# Mutating a helical minibinder against a Nitrososphaera output domain-containing protein

The starting design is a 78-residue minibinder that rests its first and fourth helices against a largely helical site on its target, a Nitrososphaera output domain-containing protein.

Target sequence: MVDAETLAEAILDSLKEIFGPPVFHSLMELIAEDYLGEMDARTAIIERPDLFERAFVGLLGEAGKKILADICEGLCAEFLLDENAADLKTGDLAECMAIIIPKS

Starting binder: KKYLISYVYFIANVFAPDDEELQEKVEEIIEEVLESEEISEEELKEKVFELLMEIFGDSLSEEQKESLKKLLEKAMNQ

Backbone model:
């Protein structure tokens, strides 16, 4: 029901709201150009969320890790629709997406 | 000028989301940006970045500072 493309759009929308559209756009371009080797940010979240998270956290440090963890928590609450969402490990973007996709 | 304001809020929200003292310093930077009328946008950009690094720089690596400056310049060149 929920696929990686839907999750990627939700993640990007959350980041856009957190950073504001102008900074968000520049940040995603910087990540893609300097860290993702020609893969754009959306494609990286879909196909290589581990690589995207590495780049994002490399740029923003612990603050970046906290931002992604908060986004993952919100995604679990939104898409898993059960109380056991709180039992999930929420510090790894790829793990979060792998859990949400098959259980939706 | 709007991008520069957005950038300042980005830094504050990322690195000090709940720190009221730092948020007050951020508002001073915003006010200075809004009052700035006779310096070039490049000079304003450099001044704002220096002010932000004075506030937040102790918690940032040199690599992070370089990337954040690149981010600022990337959007200003659009």
């Amino acid at each position: 029901m929920v696929d990686a493309e839907t999750l990627a759009e939700a993640i990007l929308d959350s980041l856009k709201e957190i950073f504001g559209p102008p900074v968000f756009h520049s940040l995603m371009e910087l990540i893609a150009e300097d860290y993702l080797g020609e893969m754009d940010a959306r494609t990286a979240i879909i196909e290589r969320p581990d690589l995207f998270e590495r780049a994002f956290v490399g740029l923003l440090g612990e603050a970046g890790k906290k931002i992604l963890a908060d986004i993952c928590e919100g995604l679990c609450a939104e898409f898993l629709l059960d109380e056991n969402a709180a039992d999930l490990k929420t510090g790894d973007l790829a793990e979060c997406m792998a859990i949400i996709i098959p259980k939706s | 000028k709007k991008y520069l304001i957005s950038y300042v809020y980005f830094i504050a929200n990322v690195f000090a989301p709940d720190d009221e003292e730092l948020q007050e310093k951020v508002e001073e930077i915003i006010e200075e940006v809004l009052e700035s009328e006779e310096i070039s946008e490049e000079e304003l950009k450099e001044k704002v970045f220096e002010l932000l690094m004075e506030i937040f720089g102790d918690s940032l690596s040199e690599e992070q500072k370089e990337s954040l400056k690149k981010l600022l310049e990337k959007a200003m060149n659009q």

From helix 1, binder residues Y3, F10, V14 and F15 meet a nonpolar patch formed by target F19, P22, V23, A63 and I67. On helix 4, binder S67 touches target L59, and L71 lies against target S26, L27 and L30. Binder K70 and K74 form salt bridges with target D34, E29 and E33.

All structures and binding outcomes here are computed, not measured. Each candidate is built on and compared with the template, the best design so far. Mutations always refer to the binder.

## Y3M/V14I

Does Y3M/V14I make this binder stickier to the target?

Prediction: No, about equally sticky. M3 touches target P22 as tyrosine did. I14 keeps target F19 but trades I67 for L60, while binder F10 gains target L27. These nonpolar swaps seem to rearrange the packing without improving it, and the template stays.

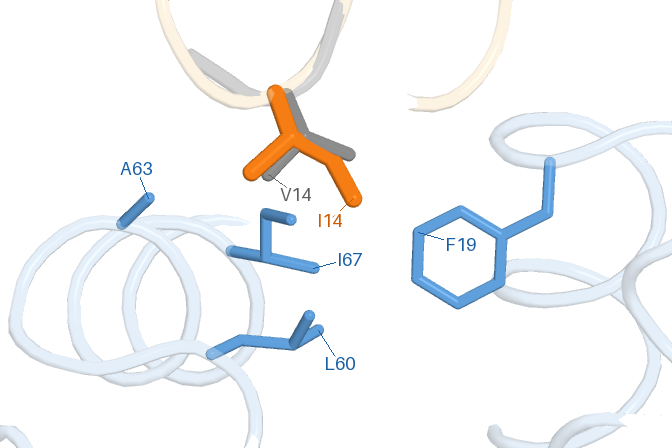
V14I near target F19, L60, A63 and I67, with the old side chain gray, the new one orange and target residues blue. In every panel, a dashed line is a polar contact in that particular model; only those that persist from model to model count as bonds in the text.

## L71W/K74Y

Suppose L71W/K74Y were present. Would this become a poorer binder?

Prediction: Yes, a far poorer one, with no reliable bound structure. Tryptophan may be too bulky for leucine's place against target S26, L27 and L30, and tyrosine cannot replace lysine's salt bridges to target E29 and E33. Either could be responsible.

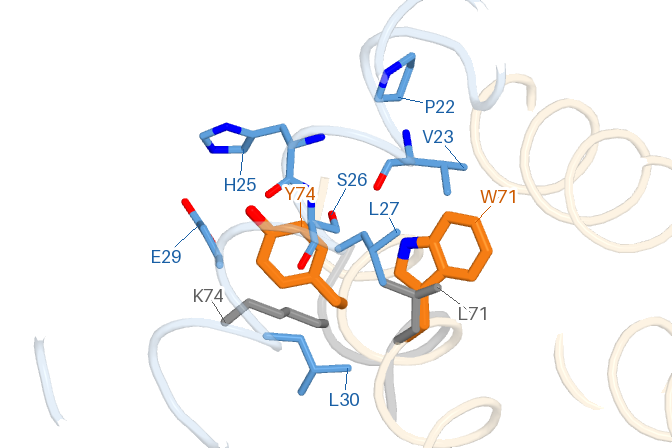
L71W/K74Y laid onto the template's pose, near target S26, L27, E29 and L30.

## K2F/E41D

Does K2F/E41D push the binder's affinity up or down?

Prediction: Neither direction, it seems. Position 2 in helix 1 and position 41 in helix 3 have no lasting contact with the target before or after, so the new aromatic ring finds no partner there. The template is unchanged.

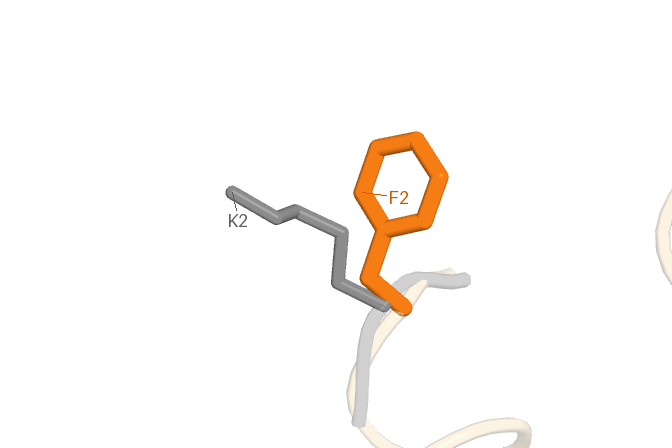
K2F, with no target residue near enough to draw.

## S6H/E38G

Does the S6H/E38G candidate hold onto the target as well as before?

Prediction: Yes, about as well. In helix 1, S6 only grazes target P22 and V23, whereas the larger histidine settles against P22. Loop position 38 stays off the interface. The added contact brings no clear gain, and neither mutation is kept.

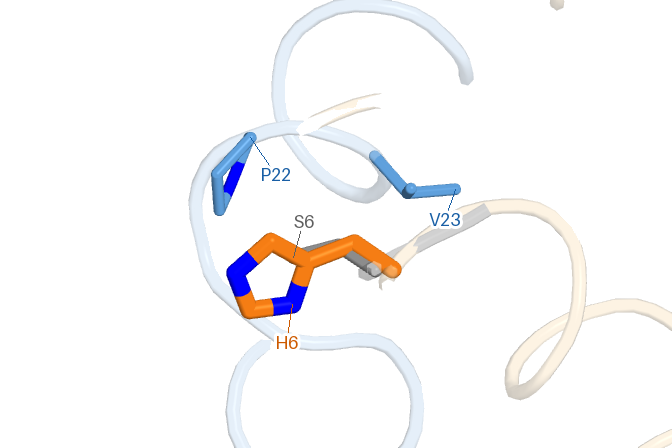
S6H beside target P22 and V23.

## F10Y/A75N

Does F10Y/A75N compromise binding?

Prediction: Yes, severely, and the model finds no dependable placement. F10 sits against target F19 and V23, where an added hydroxyl might be buried without a partner. A75 only brushes target S26, and asparagine adds polarity there too. The two effects cannot be separated.

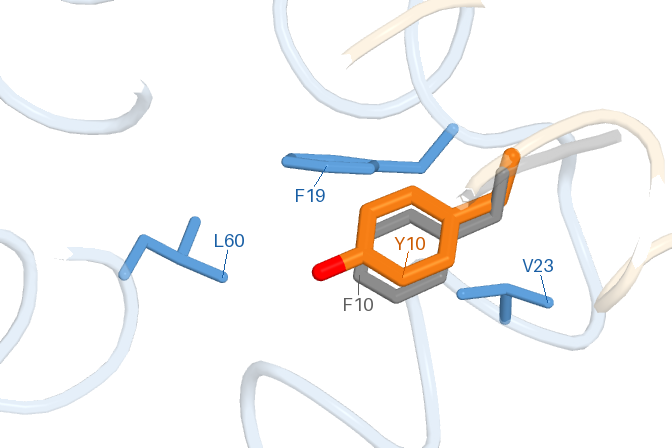
F10Y among target F19, V23 and L60.

## F15Y/K70R

With F15Y/K70R, is binding tightened or loosened?

Prediction: Seemingly neither. Y15 keeps the contact with target A63 and adds a hydrogen bond to the backbone of target L60. R70 preserves the salt bridge to target D34 but loses lysine's packing against L30. Ring and charge both survive, which may explain the tolerance. The template stays.

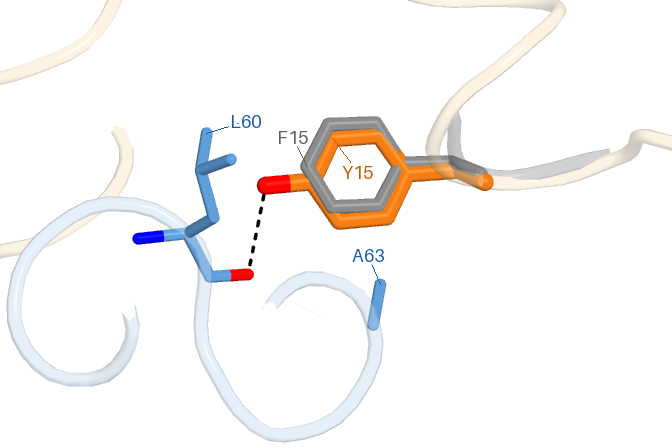
F15Y beside target L60 and A63.

## S6P/F10G

Does S6P/F10G make the binder stickier?

Prediction: No, far less sticky, and its position on the target becomes uncertain. Glycine removes the ring that covers target F19 and V23. Proline and glycine also both tend to destabilize helices, so helix 1 itself may suffer.

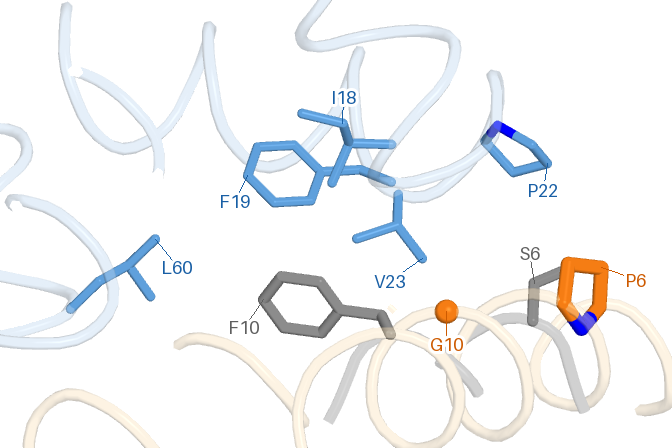
S6P/F10G laid onto the template's pose, near target F19, P22, V23 and L60.

## F15D/K74A

Suppose the binder carried F15D/K74A. Would it bind more poorly?

Prediction: Yes, much more poorly, with no trustworthy complex. Aspartate puts a charge where phenylalanine meets nonpolar target A63. Alanine gives up both lysine's packing on target E29 and L30 and its salt bridges to E29 and E33. Both changes are plausible causes.

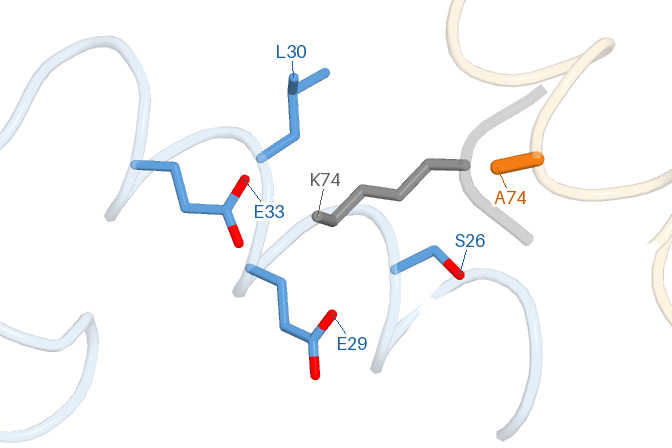
K74A laid onto the template's pose, near target S26, E29, L30 and E33.

## S6H/S67G

Would you expect S6H/S67G to move affinity up or down?

Prediction: Up. H6 again rests on target P22. In helix 4, S67 lies against target L59, while its glycine replacement only skims L30 and L59. Since S6H made no clear difference alongside E38G, S67G may matter, perhaps by letting the helix settle differently, but it is never tested alone. This candidate becomes the template.

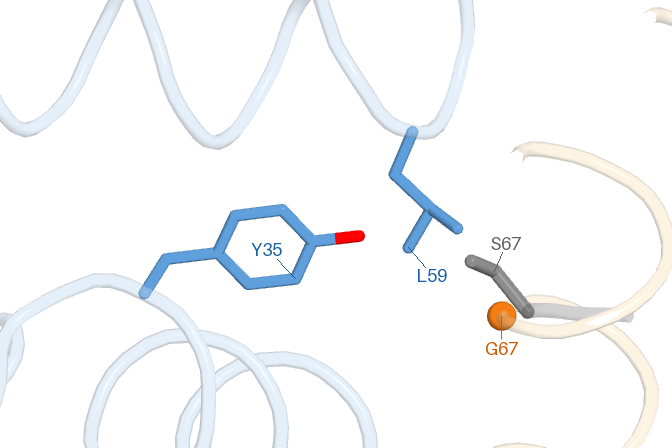
S67G near target Y35 and L59.

## F49H/A75M

Does the F49H/A75M candidate still hold on as well as the template?

Prediction: Yes, and even better. In the template, A75 makes a backbone hydrogen bond to target S26. Methionine instead reaches target P22 and V23, a nonpolar surface suited to its long, flexible side chain. Position 49 in helix 3 has no stable target contact either way, making M75 the likelier, though unproven, contributor. Both mutations are carried forward.

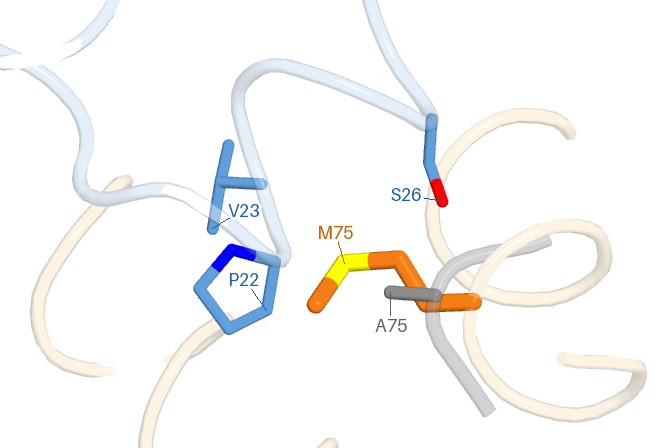
A75M near target P22, V23 and S26.

## F15G/L71F

Is binding compromised by F15G/L71F?

Prediction: Yes, badly, and no convincing bound arrangement emerges. In this template F15 contacts target L60 and A63, and glycine leaves nothing to cover them. Phenylalanine at 71 remains hydrophobic, but its flat ring may fit target S26 and L27 less well than leucine does.

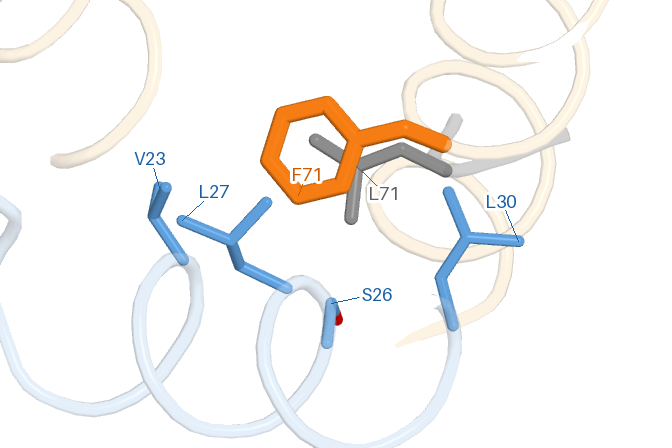
L71F near target V23, S26, L27 and L30.

## Q64A/L68K/M75Y

Does Q64A/L68K/M75Y tighten or loosen binding?

Prediction: It loosens it greatly, by the look of it, leaving the docking unresolved. In the template, Q64 and L68 of helix 4 both lean on target L59, and Q64 hydrogen-bonds to its backbone. Alanine cannot make that side-chain bond, lysine brings charge to a nonpolar contact, and tyrosine is bulkier than methionine at target P22 and V23. No single culprit can be named.

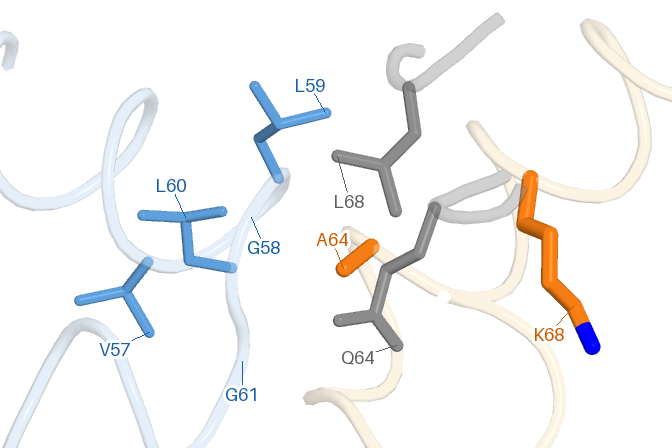
Q64A/L68K laid onto the template's pose, near target G58, L59, L60 and G61.

## Y7L/K74R

Is the binder any stickier with Y7L/K74R?

Prediction: No, much less sticky. Position 7 only grazes target V23 with either side chain. R74 keeps target L30 and the E33 salt bridge, adds a bridge to D34, and stops packing on E29. Meanwhile binder Q64 and L68 leave target L59, with Q64's hydrogen bond moving to the backbone of L60. Helix 4 may have shifted, costing more than the extra salt bridge supplies.

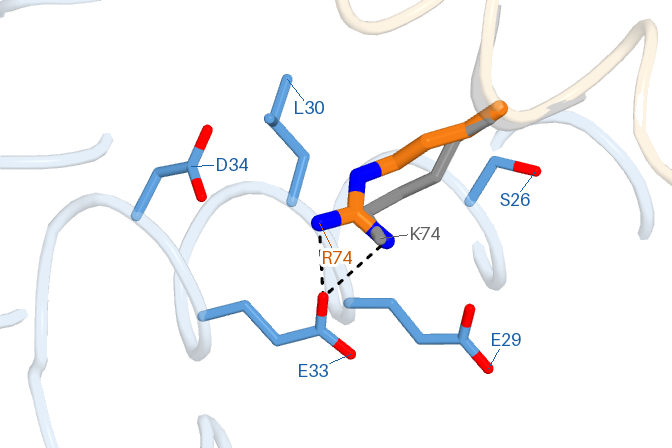
K74R near target S26, E29, L30, E33 and D34.

## F10N/L71M

Suppose F10N/L71M were introduced. Would the binder be poorer for it?

Prediction: Yes, far poorer, and the model cannot place it with confidence. Small, polar asparagine is an unlikely substitute for a ring against target F19 and V23. Methionine is a milder change, though it lacks the branched shape that leucine presents to target S26 and L27.

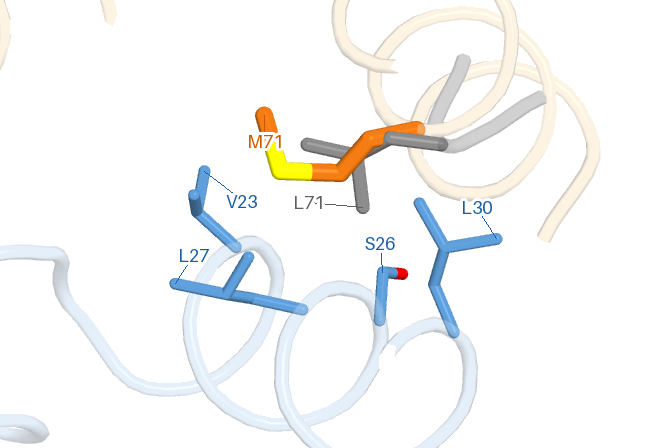
L71M near target V23, S26, L27 and L30.

## V8L/S36A/E46D

Which way does V8L/S36A/E46D push affinity?

Prediction: Up. None of these positions, in helix 1, a loop and helix 3 respectively, holds a steady target contact before or after. Elsewhere, binder F10 gains target L60 and binder F15 loses target A63. A subtle adjustment of the fold is possible, but the contacts do not explain the gain. All three mutations join the template.

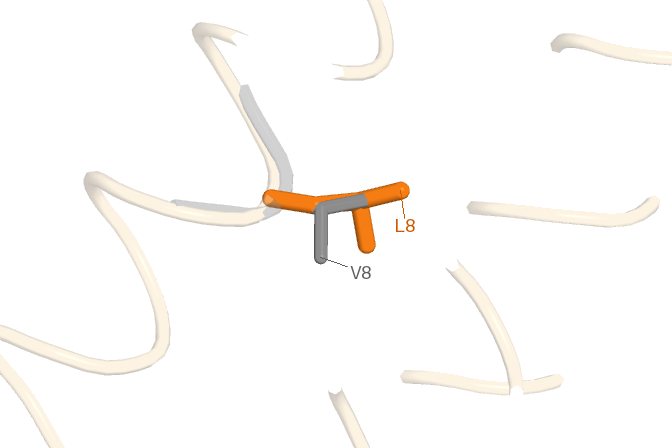
V8L, with no target residue close enough to show.

## F10M/F15L

Does the F10M/F15L candidate keep its hold on the target?

Prediction: No, it holds on far less well. M10 retains target F19 and V23 but loses L60. L15 also loses L60 and only brushes A63. Binder Y3 gains target P22, yet binder Q64 and L68 let go of target L59. Hydrophobicity alone seems insufficient, as the smaller side chains leave this stretch of the target less covered.

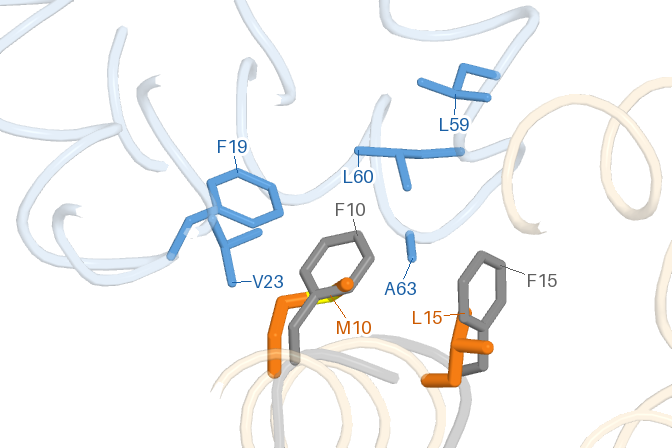
F10M/F15L near target F19, V23, L59, L60 and A63.

## Y7V/L71A

Can you tell me whether Y7V/L71A compromises binding?

Prediction: It does, heavily, and no reliable pose remains. Alanine is probably too short to fill leucine's space against target S26 and L27. Y7 has little contact with target V23, but it could support the binder's own fold, and valine is less favorable in a helix.

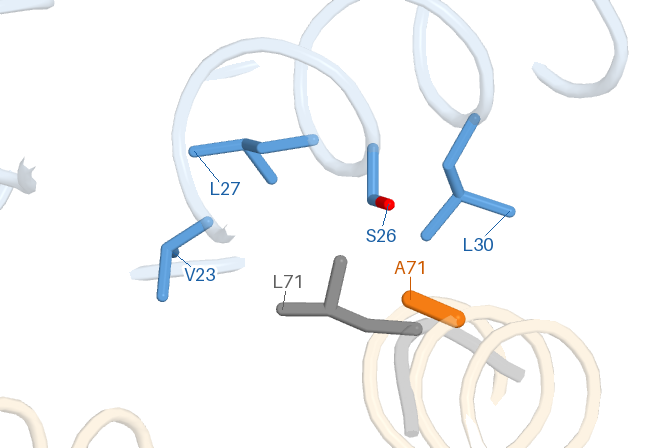
Y7V/L71A's position 71 laid onto the template's pose, near target V23, S26, L27 and L30.

## F10L/L71M/M75I

With F10L/L71M/M75I, is binding tightened or loosened?

Prediction: Greatly loosened, it appears, with no well-defined complex. All three positions stay hydrophobic but change shape. Leucine offers target F19, V23 and L60 less surface, methionine alters the fit at target S26 and L27, and isoleucine has less reach toward target P22 and V23. Their separate costs are unknown.

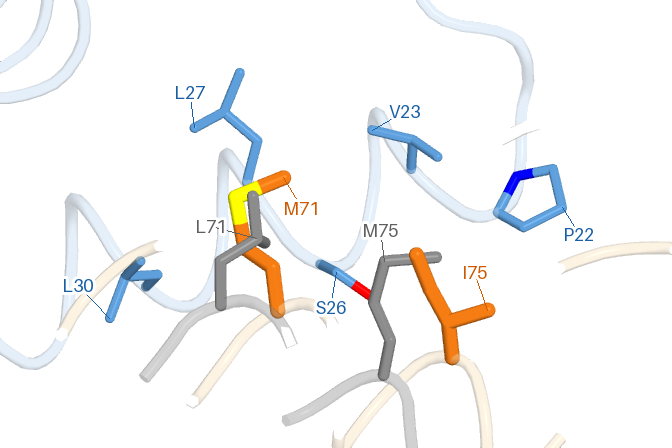
L71M/M75I near target P22, V23, S26, L27 and L30.

## What the predictions favor for this target

The best design carries S6H/V8L/S36A/E46D/F49H/S67G/A75M. It is predicted to bind far better than the starting design, with a confidently modelled interface.

Final binder: KKYLIHYLYFIANVFAPDDEELQEKVEEIIEEVLEAEEISEEELKDKVHELLMEIFGDSLSEEQKEGLKKLLEKMMNQ

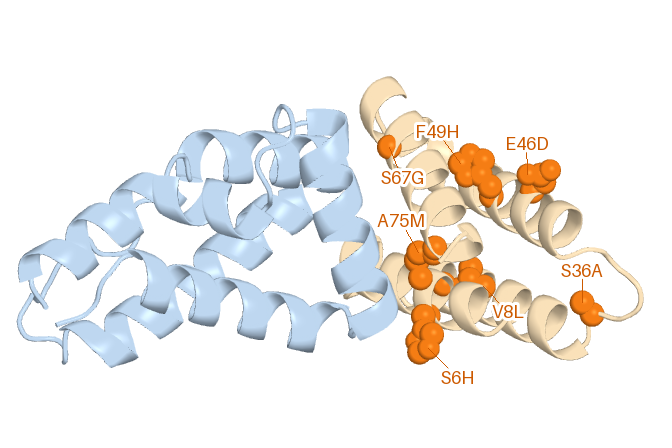
The final complex, with the target pale blue, the binder pale orange and side chains that differ from the start as orange spheres.

On binder helix 1, the predictions favor broad nonpolar coverage: phenylalanine at 10 against target F19, V23 and L60, valine or isoleucine at 14 against F19, and phenylalanine or tyrosine at 15 against L60. Histidine at 6 covers target P22.

On helix 4, they favor leucine at 71 against target S26 and L27, and methionine at 75 against P22 and V23. Binder Q64 and L68 hold target L59, with glycine at 67 between them. Positive side chains suit the target's acidic edge: lysine or arginine at 70 for D34, and lysine at 74 for E33. Just past the helix, binder Q78 hydrogen-bonds to target E29.

The changes to avoid are replacing F10, L71 or K74, removing the ring at 7 or 15, and disturbing the contacts with target L59. Every such candidate has much weaker predicted binding, though each carries several mutations, so individual blame remains an inference. Throughout, the predictions appear to reward side-chain shape and well-seated helices more than an extra hydrogen bond or salt bridge.